A valine sits on a loop beside the strands of our target, a SnoaL-like domain-containing protein. An 81-residue minibinder meets both loop and strands with its first and third helices. All structures and outcomes here come from computation, with nothing measured in the lab.

Target: MTFDDINKALIDLLEDGKSDTFVSMMSEDFEMLSIHKSSVGAKGKNREEAIEMMNKLETIADADVKCQIQTPDVIVVTHNSVDGEITLAANQIKDGKINKCVYFRGPK

Starting binder: SEFAKKYIEKPLDMLKEVVVDFGASQGVDLTTVVGEDEEMETKLNKLIAALEKIDTEKAKLLINSLEGLLIIVRAFDKANS

Computed backbone of the complex, before any changes:
């Protein structure tokens, strides 16, 4: 799995409102974890809860997805969010699938 | 680097604040668990170790959040090694 794979999945999700590509890349034991102050220490979202959240996201005109770190087992990206903030998302790769996504909104 | 400042140092400072506040609610003073000059991975591991001594569901969830940030720190260190 490479940045190009994740970039396509995020463009489909964030610009086109289509979660199917990202869902196809998620493992059965997938967990999504937000580390914002309001959500730190909250239970992470499992695969089904994360899909439900992604299907409710408002689309944005330009996701501006950028690769910040690429290693064989972790791909870290930034992209635009609604409200004009930047989201950082770290995708942990296991057995060719994303098994964990850790994310938060960074300062402008 | 600006990446480390925005996406590692600031979240770590926030996580420390939350952990210290939780510790106080449990009667445990965690204000000195990490030193300001320590490496980010060391700081996170010390916070995790301190929380492991507090056997509560909230402590386990805070450990999960710290382990989440540790994924980013380790990836950053690999990319810069």

Each mutant alters the best design so far, and its mutations are kept only if it ranks higher.

## Asparagine for glycine

Problem: What does G68N+A79G do in helix 3?

Solution: It is predicted to weaken binding. N68 gains packing against target L33 and V102 and a hydrogen bond to K100, while position 79 still grazes target I69. These local contacts don't explain the decline.

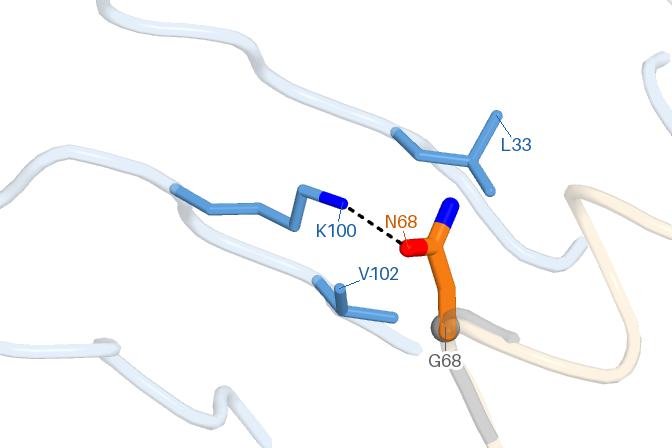
G68N beside target L33, K100 and V102, with the old side chain gray, the new orange and target residues blue. Throughout, dashed lines are the polar contacts of just the one model drawn; a bond that most other predictions lack is treated as absent in the text.

## Two charged residues

Problem: How does E17I+K58P fare?

Solution: It ranks lower. I17 cannot keep the salt bridge to target K37, and P58 loses light contact with target V40 and G41. Proline may also strain helix 3.

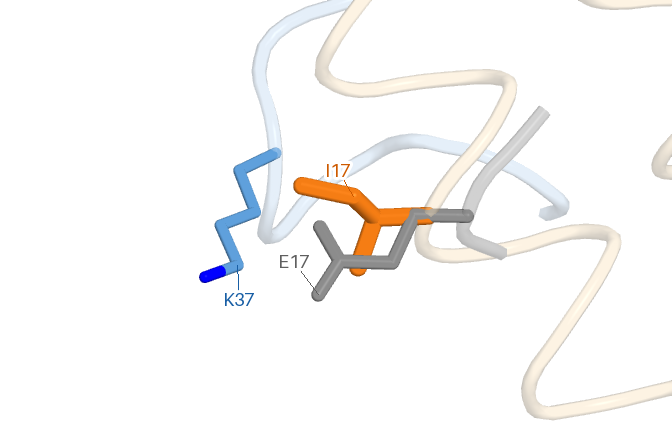
E17I with target K37.

## Across both helices

Problem: What follows from F3Y+S65A+I71M?

Solution: Predicted binding is much weaker. Y3 loses target I69 and L88, M71 trades target K100 for Q92 and V102, and A65 lacks the hydroxyl that bonded to the target's G41 backbone. Any of these could contribute.

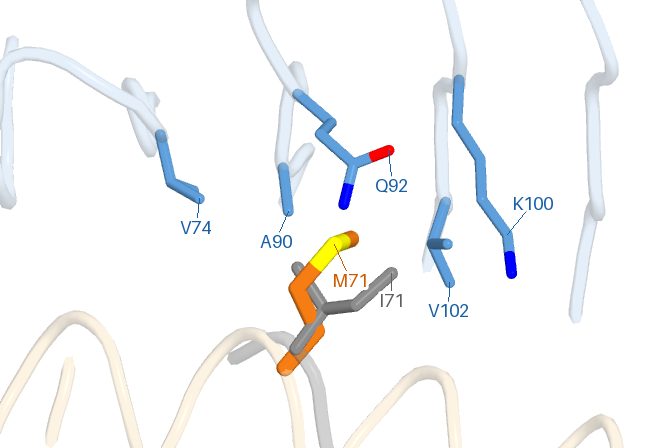
I71M among target V74, Q92, K100 and V102.

## A charge and a methyl

Problem: Where does E17K+A75G rank?

Solution: Far lower. K17 replaces the salt bridge to target K37 with a like charge, and G75 lacks the methyl that rested on target I69 and V74. Glycine may loosen the helix too.

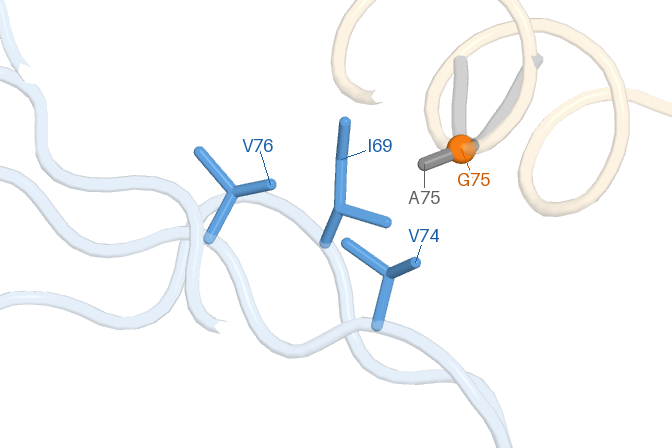
A75G near target I69, V74 and V76.

## Two valines

Problem: Does K10V+L15V change anything in helix 1?

Solution: It is predicted to be neutral and is not kept. Position 10 loses only a glancing contact with target P107, and V15 still supplies hydrophobic packing against target V40.

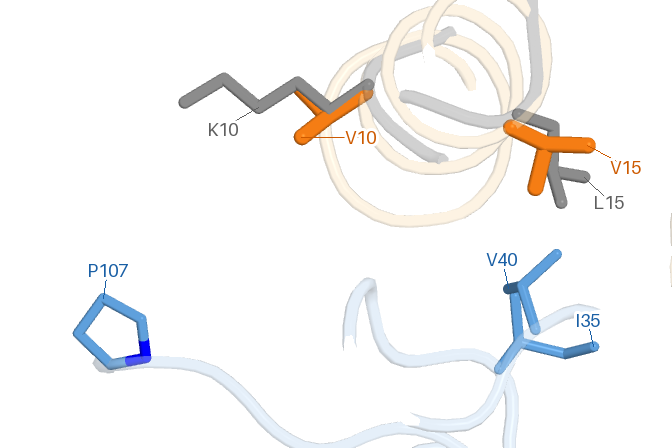
L15V and K10V with target I35, V40 and P107.

## Branched side chains

Problem: What about K6I+I71T+A75I?

Solution: It is predicted to be strongly deleterious. I6 loses target P107, the smaller, polar T71 loses target V74 and K100, and I75 keeps target V74 but not I69. Thinner packing over the strands is a plausible cause.

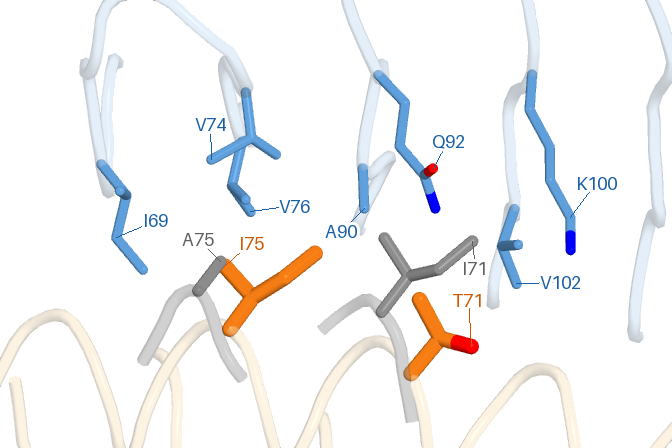
A75I and I71T facing target I69, V74, Q92 and K100.

## Two leucines and an alanine

Problem: How does L15N+L62V+A79E compare?

Solution: It ranks much lower. N15 puts a polar amide against hydrophobic target V40, and the shorter V62 scarcely reaches target V40 and G41, probably leaving the loop poorly covered. E79 remains peripheral.

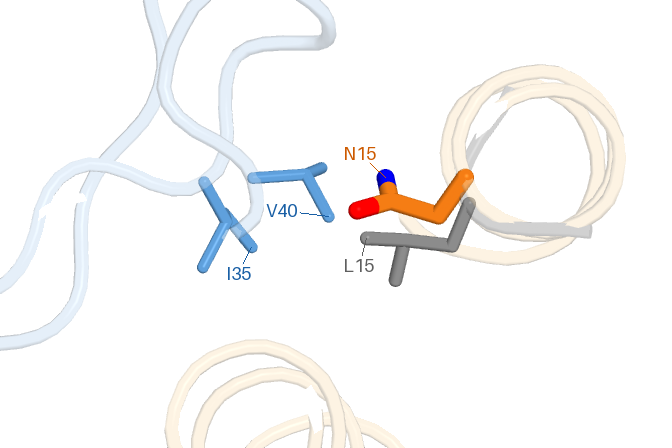
L15N beside target I35 and V40.

## Three nonpolar positions

Problem: What does F3L+M14I+L62R do?

Solution: It is predicted to weaken binding sharply. Both I14 and R62 lose target V40, while L3 retains only target Q68. The loop's valine again loses hydrophobic neighbors, though no mutation is tested alone.

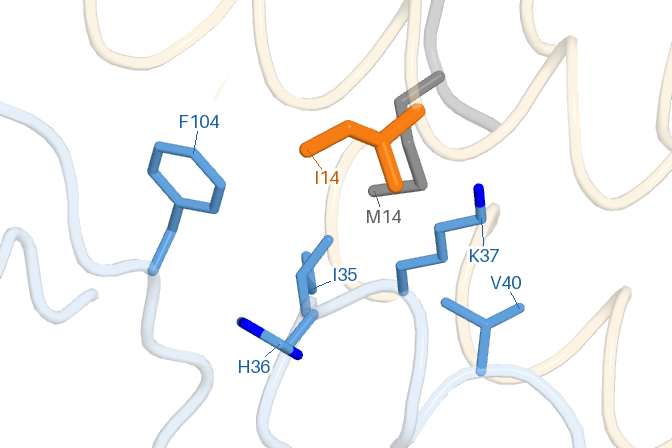
M14I with target K37, V40 and F104.

## Aliphatic replacements

Problem: How does E17V+L69I+K78L rank?

Solution: Lower. I69 still meets target I35 and L78 still meets target T71, but the salt bridges to target K37 and D73 disappear. Lost charge pairing may explain the drop.

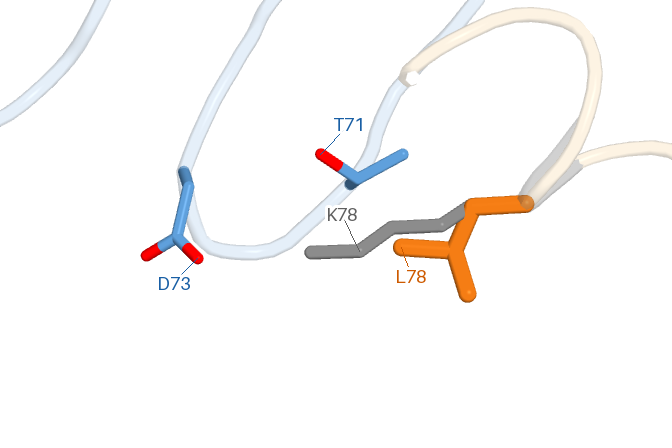
K78L beside target T71 and D73.

## Smaller side chains

Problem: What is the effect of I71V+F76L?

Solution: The mutant is less likely to bind, by the model. L76 preserves contact with target I69, but V71, one carbon shorter, no longer rests on target V74 and K100. Isoleucine's reach may matter here.

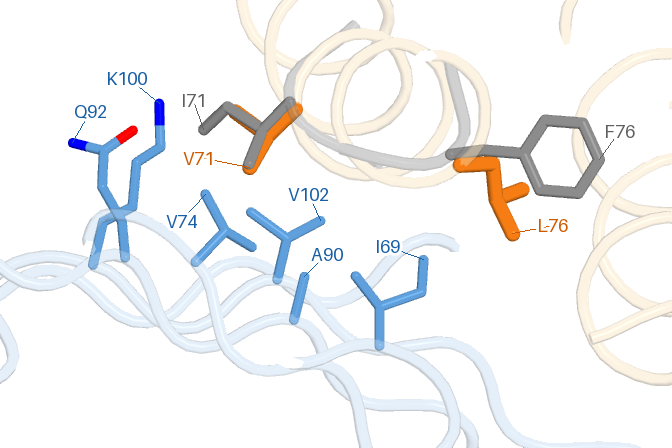
I71V and F76L with target I69, V74 and K100.

## Along helix 3

Problem: What happens with L61E+G68I?

Solution: It ranks far lower. L61 lay against target G41 and K43, and G68 skimmed target L33 and V102. The mutant cannot be placed reliably, so blaming charge at 61 or bulk at 68 is conjecture.

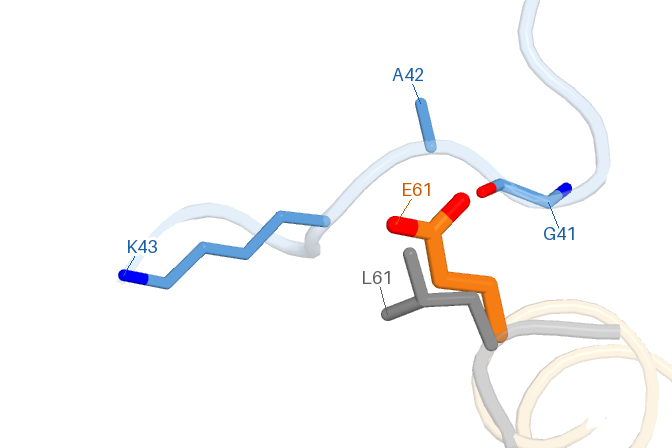
L61E laid onto the earlier design's pose, with target G41, A42 and K43.

## A ring and an amide

Problem: How does M14F+K58Q fare?

Solution: It is predicted to strengthen binding and becomes the best design so far. F14 keeps methionine's partners, target K37 and V40, but offers a broad, rigid ring. Q58 hydrogen bonds to the backbone of target G41, which lysine only brushed. Either could drive the gain, which comes despite binder E17 losing its salt bridge.

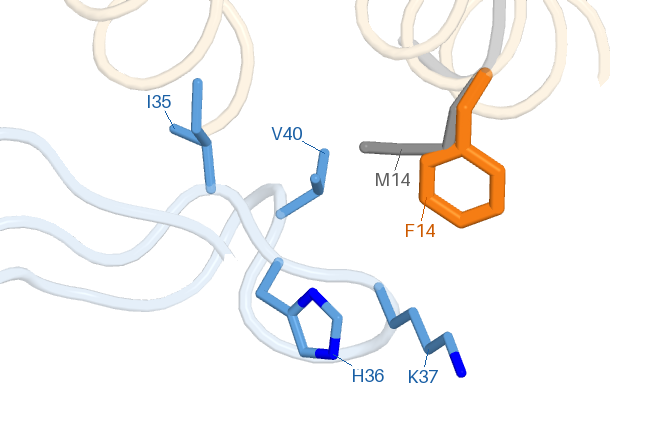
M14F against target I35, H36, K37 and V40.

## Along helix 1

Problem: What does K10N+P11R+F22Y do?

Solution: It is predicted to be beneficial, and all three mutations join M14F+K58Q. Like proline, R11 touches target F104, but it also lies against I35 and hydrogen bonds to the target backbone at I35 and R105. Positions 10 and 22 lack steady target contacts before and after, so arginine's reach and donor groups are a plausible explanation, though not an isolated one.

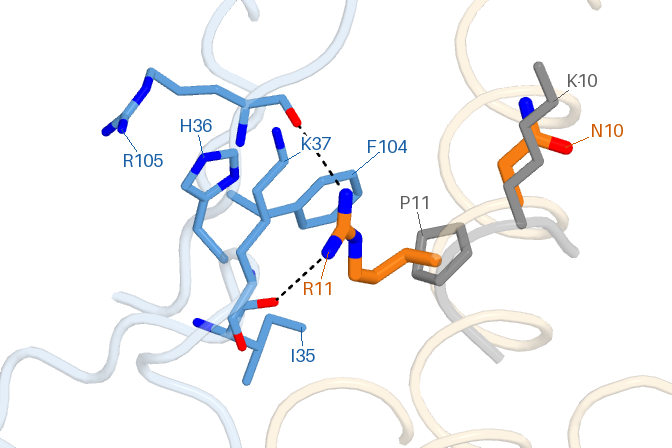
P11R and K10N with target I35, F104 and R105.

## Long polar side chains

Problem: Where does Y7R+A75Q rank?

Solution: Far below the best design so far. Y7 had covered target I86, L88 and F104 and bonded to the G106 and P107 backbone. The binder now docks differently, with R7 at target G41, A42 and K43, and Q75 away from target V74.

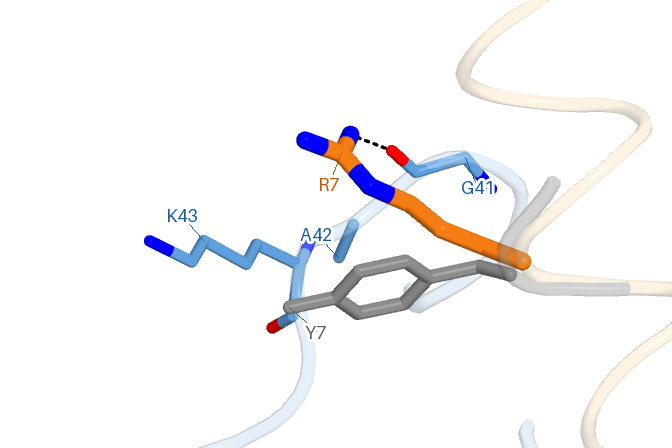
Y7R near target G41, A42 and K43, with the old binder laid onto the new pose.

## Methionine and alanine

Problem: And Y7M+L62A?

Solution: Predicted binding falls steeply. M7 contacts target T78, I86 and L88 but loses F104 and tyrosine's hydrogen bonds, suggesting that hydrophobicity alone is insufficient. Meanwhile, A62 hardly reaches target V40 and G41.

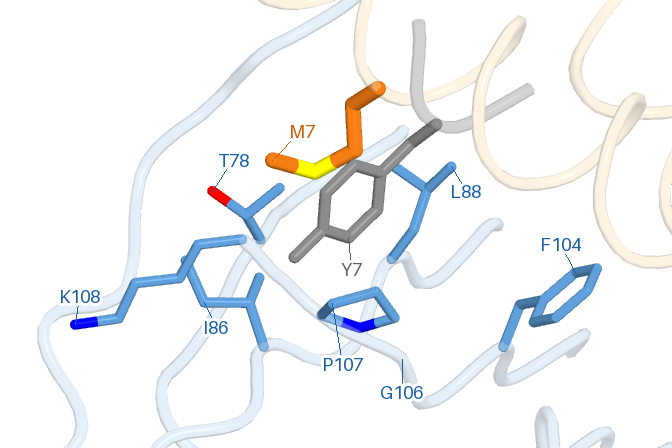
Y7M among target I86, L88, F104, G106 and P107.

## Size and charge

Problem: What comes of R11V+L62W+F76D?

Solution: It is predicted to be highly deleterious. V11 keeps target F104 but forfeits both backbone hydrogen bonds. W62 retains leucine's partners, while D76 sets a charge against hydrophobic target I69, probably at a cost.

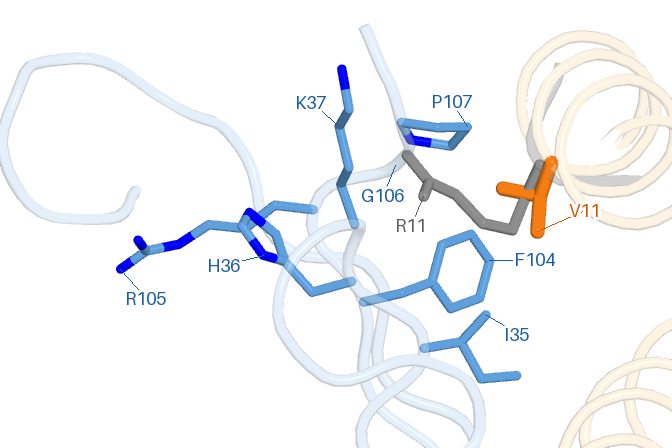
R11V with target I35, F104 and R105.

## The middle of helix 3

Problem: How does S65A+G68T+L69Q compare?

Solution: It is much less likely to bind, by the model. A65 loses the hydrogen bond to target G41, Q69 leaves target I35, and the binder shifts. T68 gains a bond to target Q92, apparently too little to compensate.

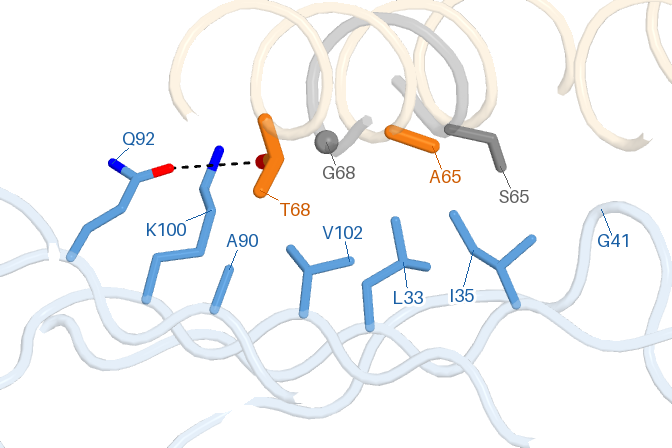
S65A and G68T with target I35, G41, Q92 and V102.

## Larger side chains

Problem: What does L15Y+A79L do?

Solution: It ranks far lower. L79 gains packing on target I69, but Y15 moves from target V40 to I35, and binder Q58 loses its hydrogen bond. The larger ring may disturb the fit around the loop.

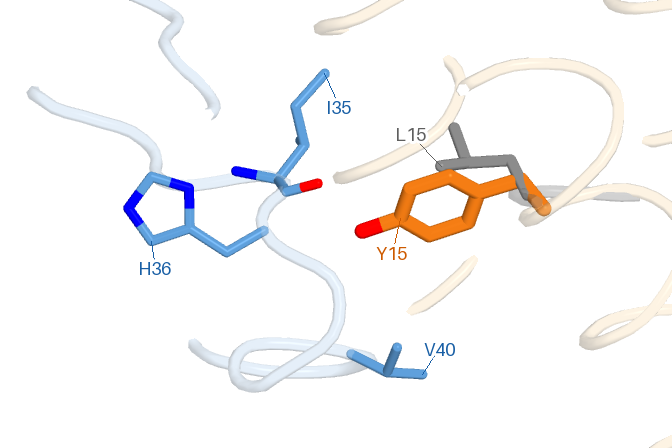
L15Y beside target I35, H36 and V40.

## What this target wants

The best design carries K10N+P11R+M14F+F22Y+K58Q. It ranks far above the start, with a confidently predicted interface.

Final binder: SEFAKKYIENRLDFLKEVVVDYGASQGVDLTTVVGEDEEMETKLNKLIAALEKIDTEQAKLLINSLEGLLIIVRAFDKANS

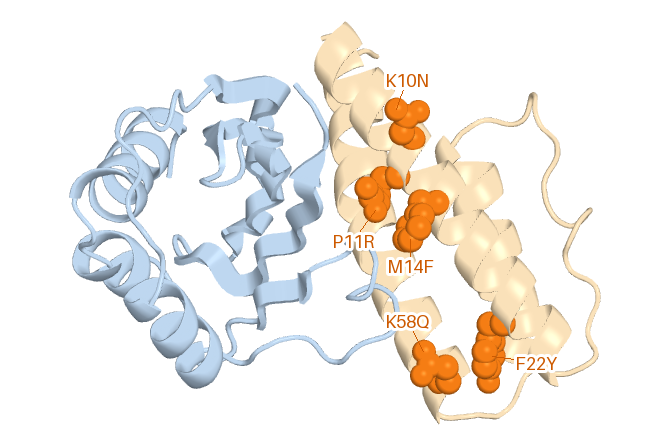
The final complex, with the target pale blue, the binder pale orange and side chains that differ from the start as orange spheres.

The predictions favor hydrophobic cover for the target's loop: binder F14, L15, V18 and L62 around target V40, L61 against target G41 and K43, and L69 on target I35. They also favor polar groups that reach the target's backbone, with Q58 and S65 bonding to target G41, and R11 to target I35 and R105.

Over the strands, the favored binder keeps Y7 for both ring packing and hydrogen bonding. I71, I72, a small A75 and F76 form a nonpolar face against target I69, V74, L88 and A90, and K78 pairs with target D73.

The predictions argue against shrinking binder L62 or I71, removing the S65 hydroxyl, enlarging G68, or putting polar side chains in the hydrophobic positions. Because the mutations always came in groups, each of these preferences remains an inference.